# Tuning a nanobody against a tRNA amidotransferase subunit

The surface this nanobody covers runs along a helix, through a loop and onto the next helix, with a second loop off to one side. It belongs to subunit B of aspartyl/glutamyl-tRNA(Asn/Gln) amidotransferase from an Omnitrophica bacterium, and the sequence may represent just one domain. Every structure and outcome here is a computer prediction, not a laboratory measurement.

Target sequence: MAKDILVEMIETGKSPQEIVRQKGLSQISNSDEIEKIVDKVIEENTKSVSDFKNGKEKAIIFLVGQVMAKTKGKANPKMVNEVLRKKLSKGG

Starting nanobody: EVQLVESGGGLVQAGGSLRLSCVASGITDSDHSFAWYRQPPGNERDWVATIFDDEILYADSVKGRFTVSRDNAKNTLYLQMNSLEPEDTATYYCWDNDNEIWGQGTLVTVSS

Predicted structure:
């Protein structure tokens, strides 16, 4: 964490604040944070959740979009998709 | 080595259109996830759009006005910006989610 930032500062010449912002995007790839946000999106978008559970496969893309909007793009979209599919498939 | 180079920025009047390009070099496969971000003067970087797989996701503030497209043969990502507003003024950055690399940015100024 701190070592990775220091190395990037030396290699790129960027300020610590700029590097921390960029690493913050990587931090939202953490599955615990993504799961909390996904839970909220599922709760807030019951129609799209129902559509997906009824076989409308593309409804999940709308849900991914809602997570991306809540995270201002900082979430990894591939991980968001995986978490959504896991929660919606297993939760019935 | 992967490099991203944005171009196409400039000065445009409100209501106008502009097309940005992001050329990615050093990419050896076509499944990379890319994104556009923008940094308004004196503000933090804001998400604009993300491509993953064959899907494109947009921030609400640009939905319906901006369109992202991709030319895999040229390793180029495009951002078509229509109905531009002064609030769209920013340095626009291309981001590769898989390599975690930023481009250098291209400045867009929208005047009223």
């Amino acid at each position: 964490m701190a070592k990775d930032i220091l190395v990037e500062m030396i290699e790129t010449g960027k300020s610590p604040q700029e590097i921390v912002r960029q690493k913050g995007l990587s931090q939202i790839s953490n599955s615990d944070e993504i799961e909390k946000i996904v839970d909220k999106v599922i709760e807030e978008n019951t129609k799209s959740v129902s559509d997906f559970k009824n076989g409308k496969e593309k409804a999940i893309i709308f849900l991914v979009g809602q997570v991306m909007a809540k995270t201002k793009g900082k979430a990894n979209p591939k991980m968001v998709n995986e978490v959504l599919r896991k929660k919606l498939s297993k939760g019935g | 080595e992967v490099q991203l180079v944005e171009s196409g920025g400039g000065l445009v009047q409100a209501g106008g259109s502009l097309r940005l390009s992001c050329v990615a070099s050093g990419i050896t496969d076509s499944d990379h996830s890319f994104a556009w971000y923008r940094q308004p003067p004196g503000n933090e970087r804001d998400w604009v759009a993300t491509i993953f797989d064959d899907e494109i996701l947009y921030a609400d503030s640009v939905k319906g006005r901006f369109t992202v497209s991709r030319d895999n043969a040229k390793n180029t990502l495009y951002l078509q910006m229509n109905s531009l507003e002064p609030e769209d003024t920013a340095t626009y950055y291309c981001w590769d989610n898989d390599n975690e690399i930023w481009g250098q940015g291209t400045l867009v100024t929208v005047s009223s």

Numbering runs sequentially along each chain, without an antibody scheme. At the start, the binder's CDR2 lies over target Ile61, Val64, Gly65 and Pro77, while CDR1 and CDR3 reach Lys78. Framework residues cover the target's Leu25, Met68, Ala69, Lys72 and Gly73. Each variant is built on the running best and compared with it.

## T50M + E100Y

Together, T50M and E100Y make a poorer predicted binder. The binder's Thr50, in CDR2, rests on target Pro77, while Glu100 in CDR3 has no stable partner. The variant cannot be placed reliably, so its contacts offer no explanation, and both swaps are dropped.

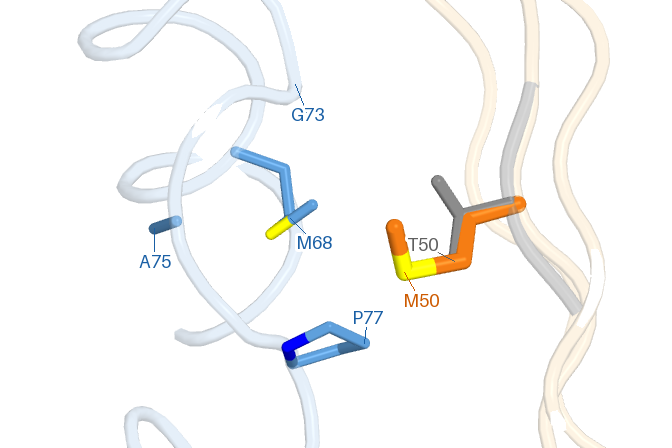
T50M laid onto the earlier pose near target Met68, Gly73 and Pro77, with the old side chain gray, the new one orange and target residues blue. Each close-up shows one of several predicted models, with close polar atoms joined by dashes; the discussion ignores those that don't recur across predictions.

## S33F + F52I

S33F with F52I is predicted to weaken binding greatly. Ser33 in CDR1 grazes target Pro77 and Lys78, and Phe52 in CDR2 lies against Val64 and Pro77. Crowding at 33 or losing the ring at 52 could be responsible, but no trustworthy pose emerges to settle it.

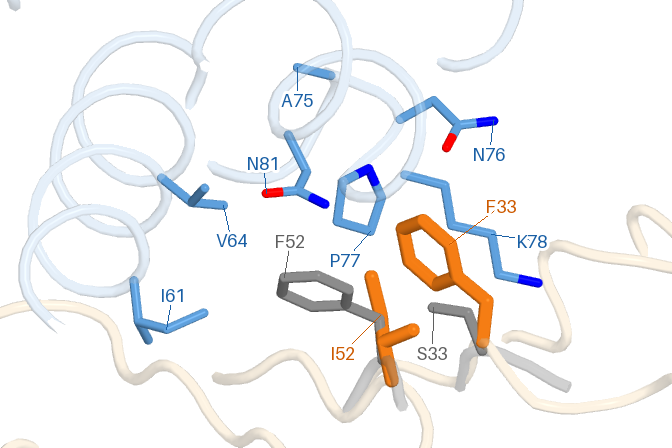
S33F and F52I laid onto the earlier pose, near target Val64, Pro77 and Lys78.

## D98N

D98N leaves predicted binding about the same. Asp98 in CDR3 forms a salt bridge with target Lys78, whereas neutral asparagine holds no lasting contact. The bridge apparently contributes little, and the running best keeps Asp98.

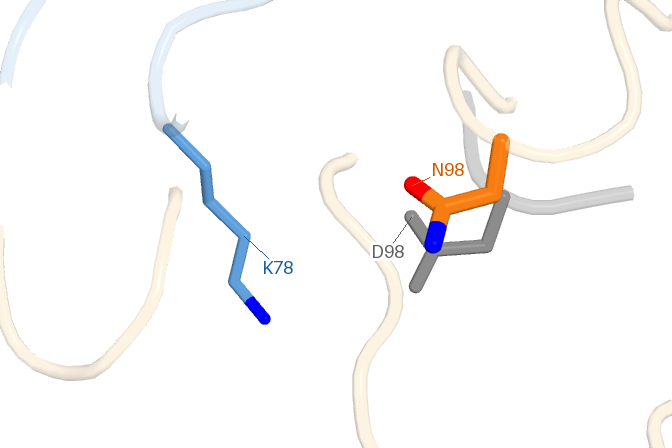
D98N beside target Lys78.

## F52M + L57Q

With F52M and L57Q, the modelled interaction gets weaker. These CDR2 positions cover target Val64, Gly65 and Pro77, a nonpolar patch that may suit glutamine poorly. The variant's placement is too uncertain to test that idea, and neither swap stays.

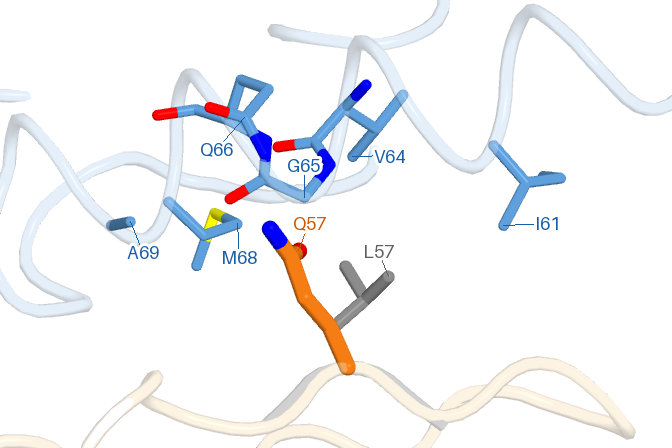
L57Q laid onto the earlier pose, near target Val64, Gly65 and Met68.

## E55F + E100D

The pair E55F + E100D is expected to help, and becomes the running best. Phe55 in CDR2 meets target Ile61 as glutamate did, but offers a greasy ring in place of a charge. The shorter Asp100 now brushes target Gln27. Either swap could account for the gain.

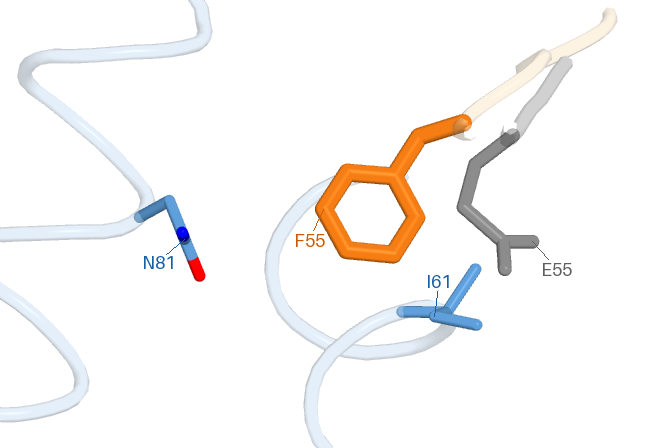
E55F with target Ile61 and Asn81.

## L57F

L57F is predicted to strengthen binding and is carried forward. Leucine touches target Val64 and Gly65, and phenylalanine extends that footprint to Ile61 and Met68. Glycine has no side chain, so it probably leaves room for a ring to lie against the helix.

Elsewhere, binder Asp98 gains a hydrogen bond to target Asn76, Asp31 loses its backbone bond to Lys78, and Phe52 leaves Val64.

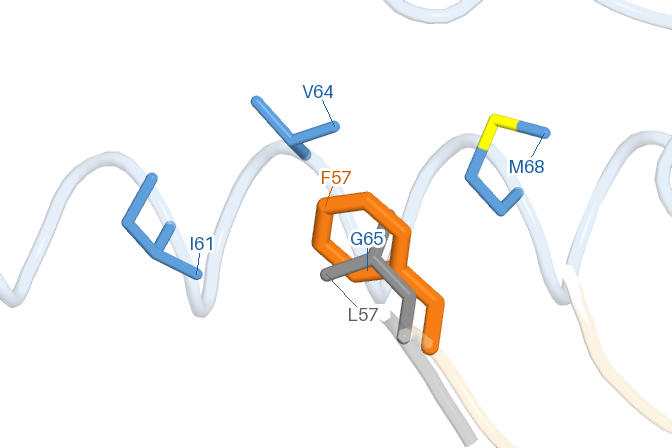
L57F against target Ile61, Val64, Gly65 and Met68.

## F52Q + D54G

F52Q plus D54G gives a better predicted binder, the new running best. Gln52 keeps phenylalanine's packing on target Pro77 and Lys78, and its amide adds hydrogen bonds to Asn76 and the Lys78 backbone. Binder Thr50 and Phe57 also reach Pro77, while Ser33 loses its packing there and Asp98 loses Asn76.

Position 54 has no persistent target contact before or after, though glycine could ease the CDR2 turn, so the credit cannot be divided.

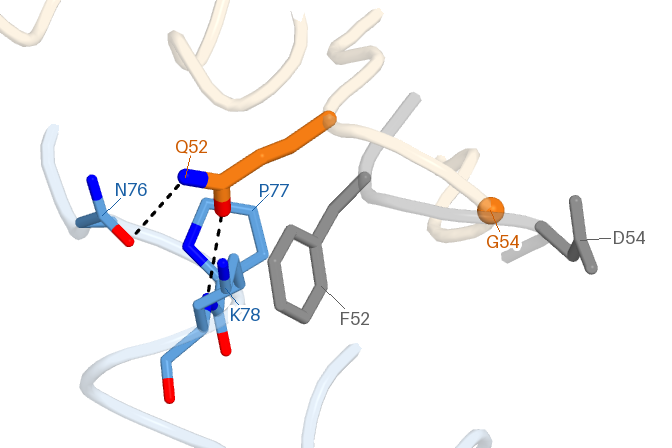
F52Q and D54G near target Asn76, Pro77 and Lys78.

## W95L + D100F

Combining W95L with D100F is expected to hurt badly. Trp95 in CDR3 spans target Gln27 and Lys74, while the smaller leucine only skims Ser26 and Gln27. Phe100 still meets Gln27, but the binder shifts, and its framework Tyr37 loses hold of the target loop from Lys72 to Lys74.

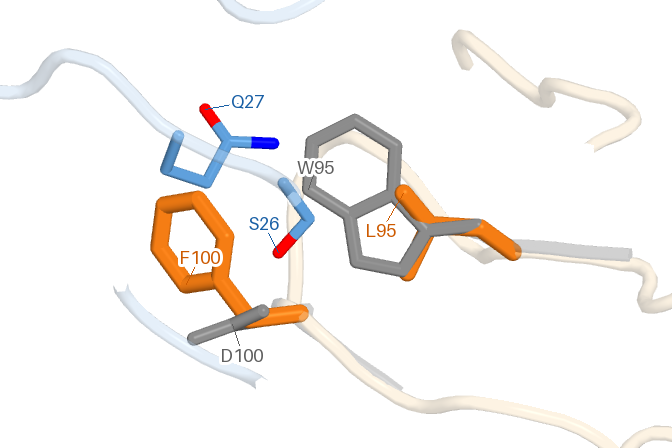
W95L and D100F near target Ser26 and Gln27, with the old binder laid onto the new pose.

## D100Y

On its own, D100Y makes a much poorer predicted binder. Tyrosine gives up aspartate's contact with target Gln27, and the binder moves. Its Trp102 picks up target Gln22, but Asp31 loses a salt bridge to Lys78, and Tyr37 lets go of Lys72 and Gly73. The ring may be too bulky for the original arrangement.

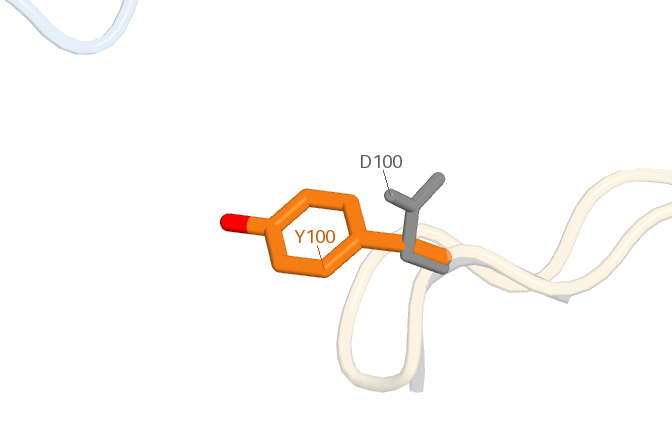
D100Y with the old binder laid onto the new pose, and no target residue close enough to draw.

## D100L

D100L sharply weakens the modelled interaction. Leucine still touches target Gln27, yet the pose shifts: binder Trp95 gains Leu25, while Tyr37 comes away from the Lys72 loop. Contact with Gln27 is evidently not enough, and aspartate's small size or charge may matter for seating the binder.

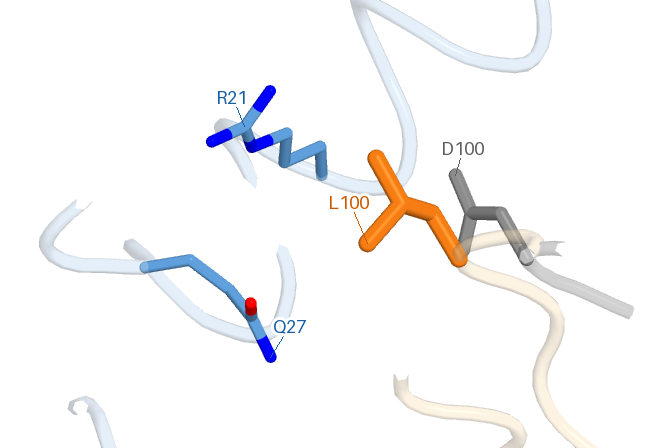
D100L near target Arg21 and Gln27.

## S33A + F34L + Q52W

S33A, F34L and Q52W together are predicted to strengthen binding, and all three are kept. Ala33 settles on target Pro77, which serine only grazed. Trp52 gives up glutamine's hydrogen bonds but spreads across Pro77, Lys78 and Asn81, plausibly a good match for its broad ring. Position 34 in CDR1 stays clear of the target.

The binder's Asn97 and Asp98 also engage Asn76, while Thr50 and Phe57 leave Pro77. No swap here is tested alone.

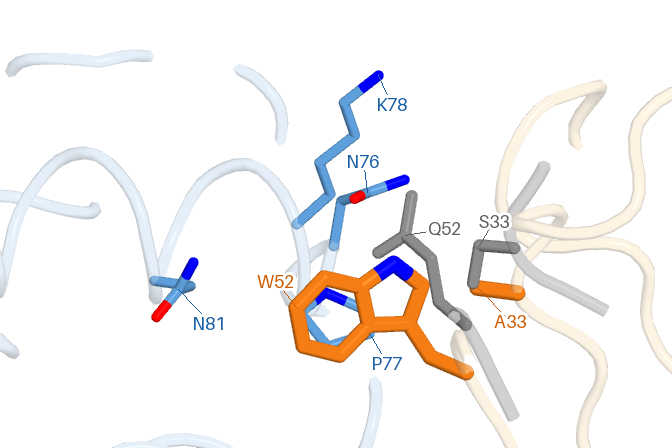
Q52W and S33A beside target Asn76, Pro77, Lys78 and Asn81.

## A33Y + T50R + F55Y

The trio A33Y, T50R and F55Y is a far poorer predicted binder. The original side chains sit against target Pro77, Met68 and Ile61, respectively. Each replacement brings more bulk and a polar group to a nonpolar partner, but without a dependable pose, that explanation remains a guess.

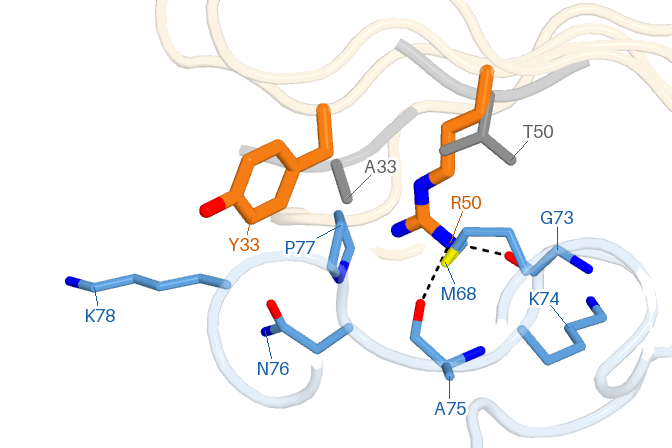
T50R and A33Y near target Met68, Pro77 and Lys78.

## D31R + F57M + D100Y

With D31R, F57M and D100Y, predicted binding falls steeply. Arg31 in CDR1 cannot replace aspartate's salt bridge to the positive target Lys78. Met57 keeps Val64 and Gly65 but misses Ile61 and Met68. Tyr100 loses Gln27, and binder Tyr37 and Trp95 shed contacts too. D100Y was very costly alone, so the other swaps' share is unclear.

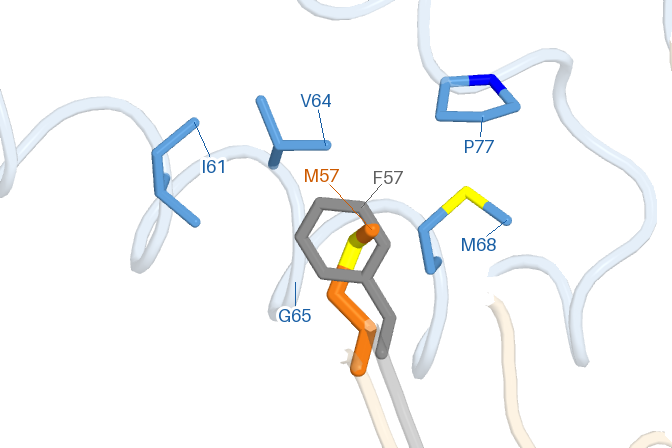
F57M near target Ile61, Val64, Gly65 and Met68.

## F55L + F57W

F55L with F57W makes little difference to the modelled interaction, so the running best stands. Leu55 still covers target Ile61. Trp57 trades Met68 for Pro77, keeps the other helix contacts and hydrogen-bonds to the Ile61 backbone, while binder Thr50 regains Pro77. This patch seems to accept more than one hydrophobic pairing.

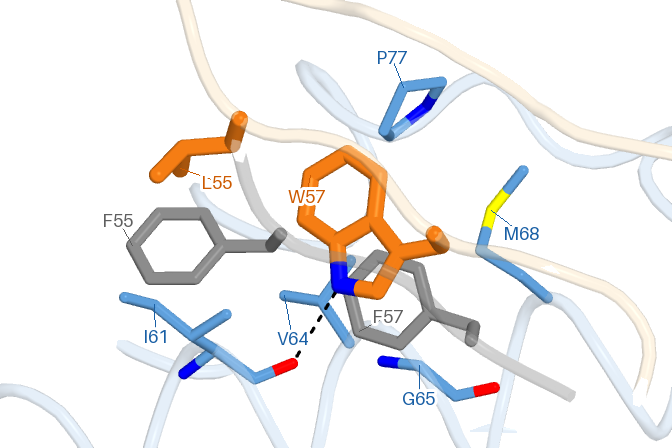
F57W and F55L near target Ile61, Val64, Gly65 and Pro77.

## T50W + F57I + D100T

T50W, F57I and D100T are expected to hurt considerably in combination. Trp50 adds target Pro77 to threonine's Met68 contact, but Ile57 loses Ile61 and Met68, and Thr100 meets Gln22 instead of Gln27.

The binder shifts, forming salt bridges from its Glu44 to Lys74 and its Asp98 to Lys78. These apparently cannot offset the losses, which include Asp31's salt bridge, Ala33's packing and Tyr37's bond to the Lys72 backbone.

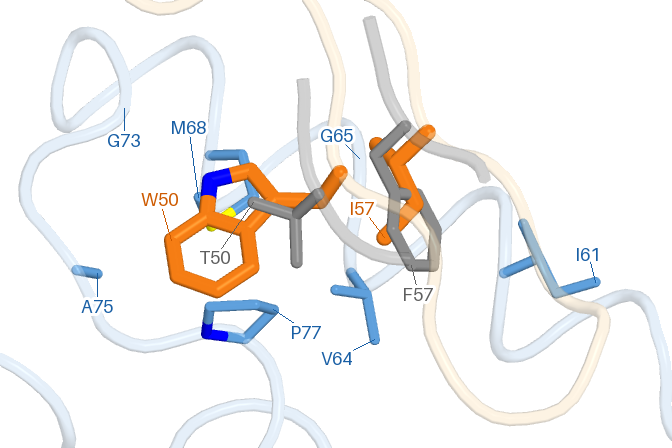
F57I and T50W near target Val64, Gly65, Met68 and Pro77.

## W52F + D100E

W52F plus D100E is predicted to weaken binding markedly. Phe52 retains tryptophan's partners, target Pro77, Lys78 and Asn81, and Glu100 hydrogen-bonds to Gln27. However, binder Tyr37 loses Lys72 and Gly73, and Trp95 loses Lys74. The resemblance to other Asp100 replacements suggests that length matters as well as charge, though the smaller ring at 52 may contribute.

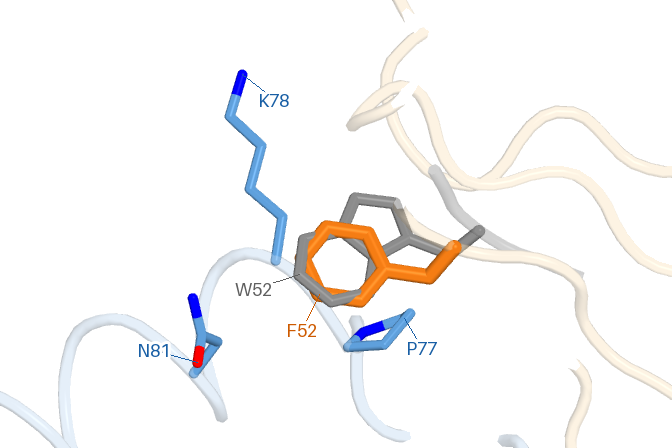
W52F against target Pro77, Lys78 and Asn81.

## The final design

The best design overall carries S33A + F34L + F52W + D54G + E55F + L57F + E100D. It is a far better predicted binder than the start, and its interface is modelled with confidence.

Final nanobody: EVQLVESGGGLVQAGGSLRLSCVASGITDSDHALAWYRQPPGNERDWVATIWDGFIFYADSVKGRFTVSRDNAKNTLYLQMNSLEPEDTATYYCWDNDNDIWGQGTLVTVSS

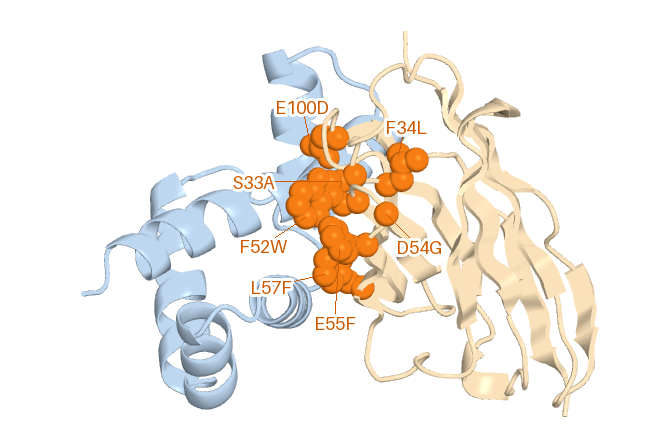
The final complex, with the target pale blue, the binder pale orange and side chains that differ from the start as orange spheres.

## What this target wants

The predictions favor hydrophobic cover along the target helix from Ile61 to Met68. That means a ring at binder position 57, where phenylalanine is the only swap that helps in isolation, and a nonpolar neighbor at 55. Around target Pro77, they favor tryptophan at 52 with small residues at 33 and 50, although this evidence comes from combined swaps.

At binder position 100, they favor aspartate beside target Gln27. Every variant replacing it fares much worse and loosens framework Tyr37's grip on the Lys72 loop. The best model also keeps binder Trp47 on that loop, Trp95 on Gln27 and Lys74, and Asp31 paired with Lys78.

The changes to avoid, on these predictions, are bulk at 33, 50 or 100 and the loss of the ring at 57. A new salt bridge or hydrogen bond is unlikely to pay off if the binder gives up its hold on the loop.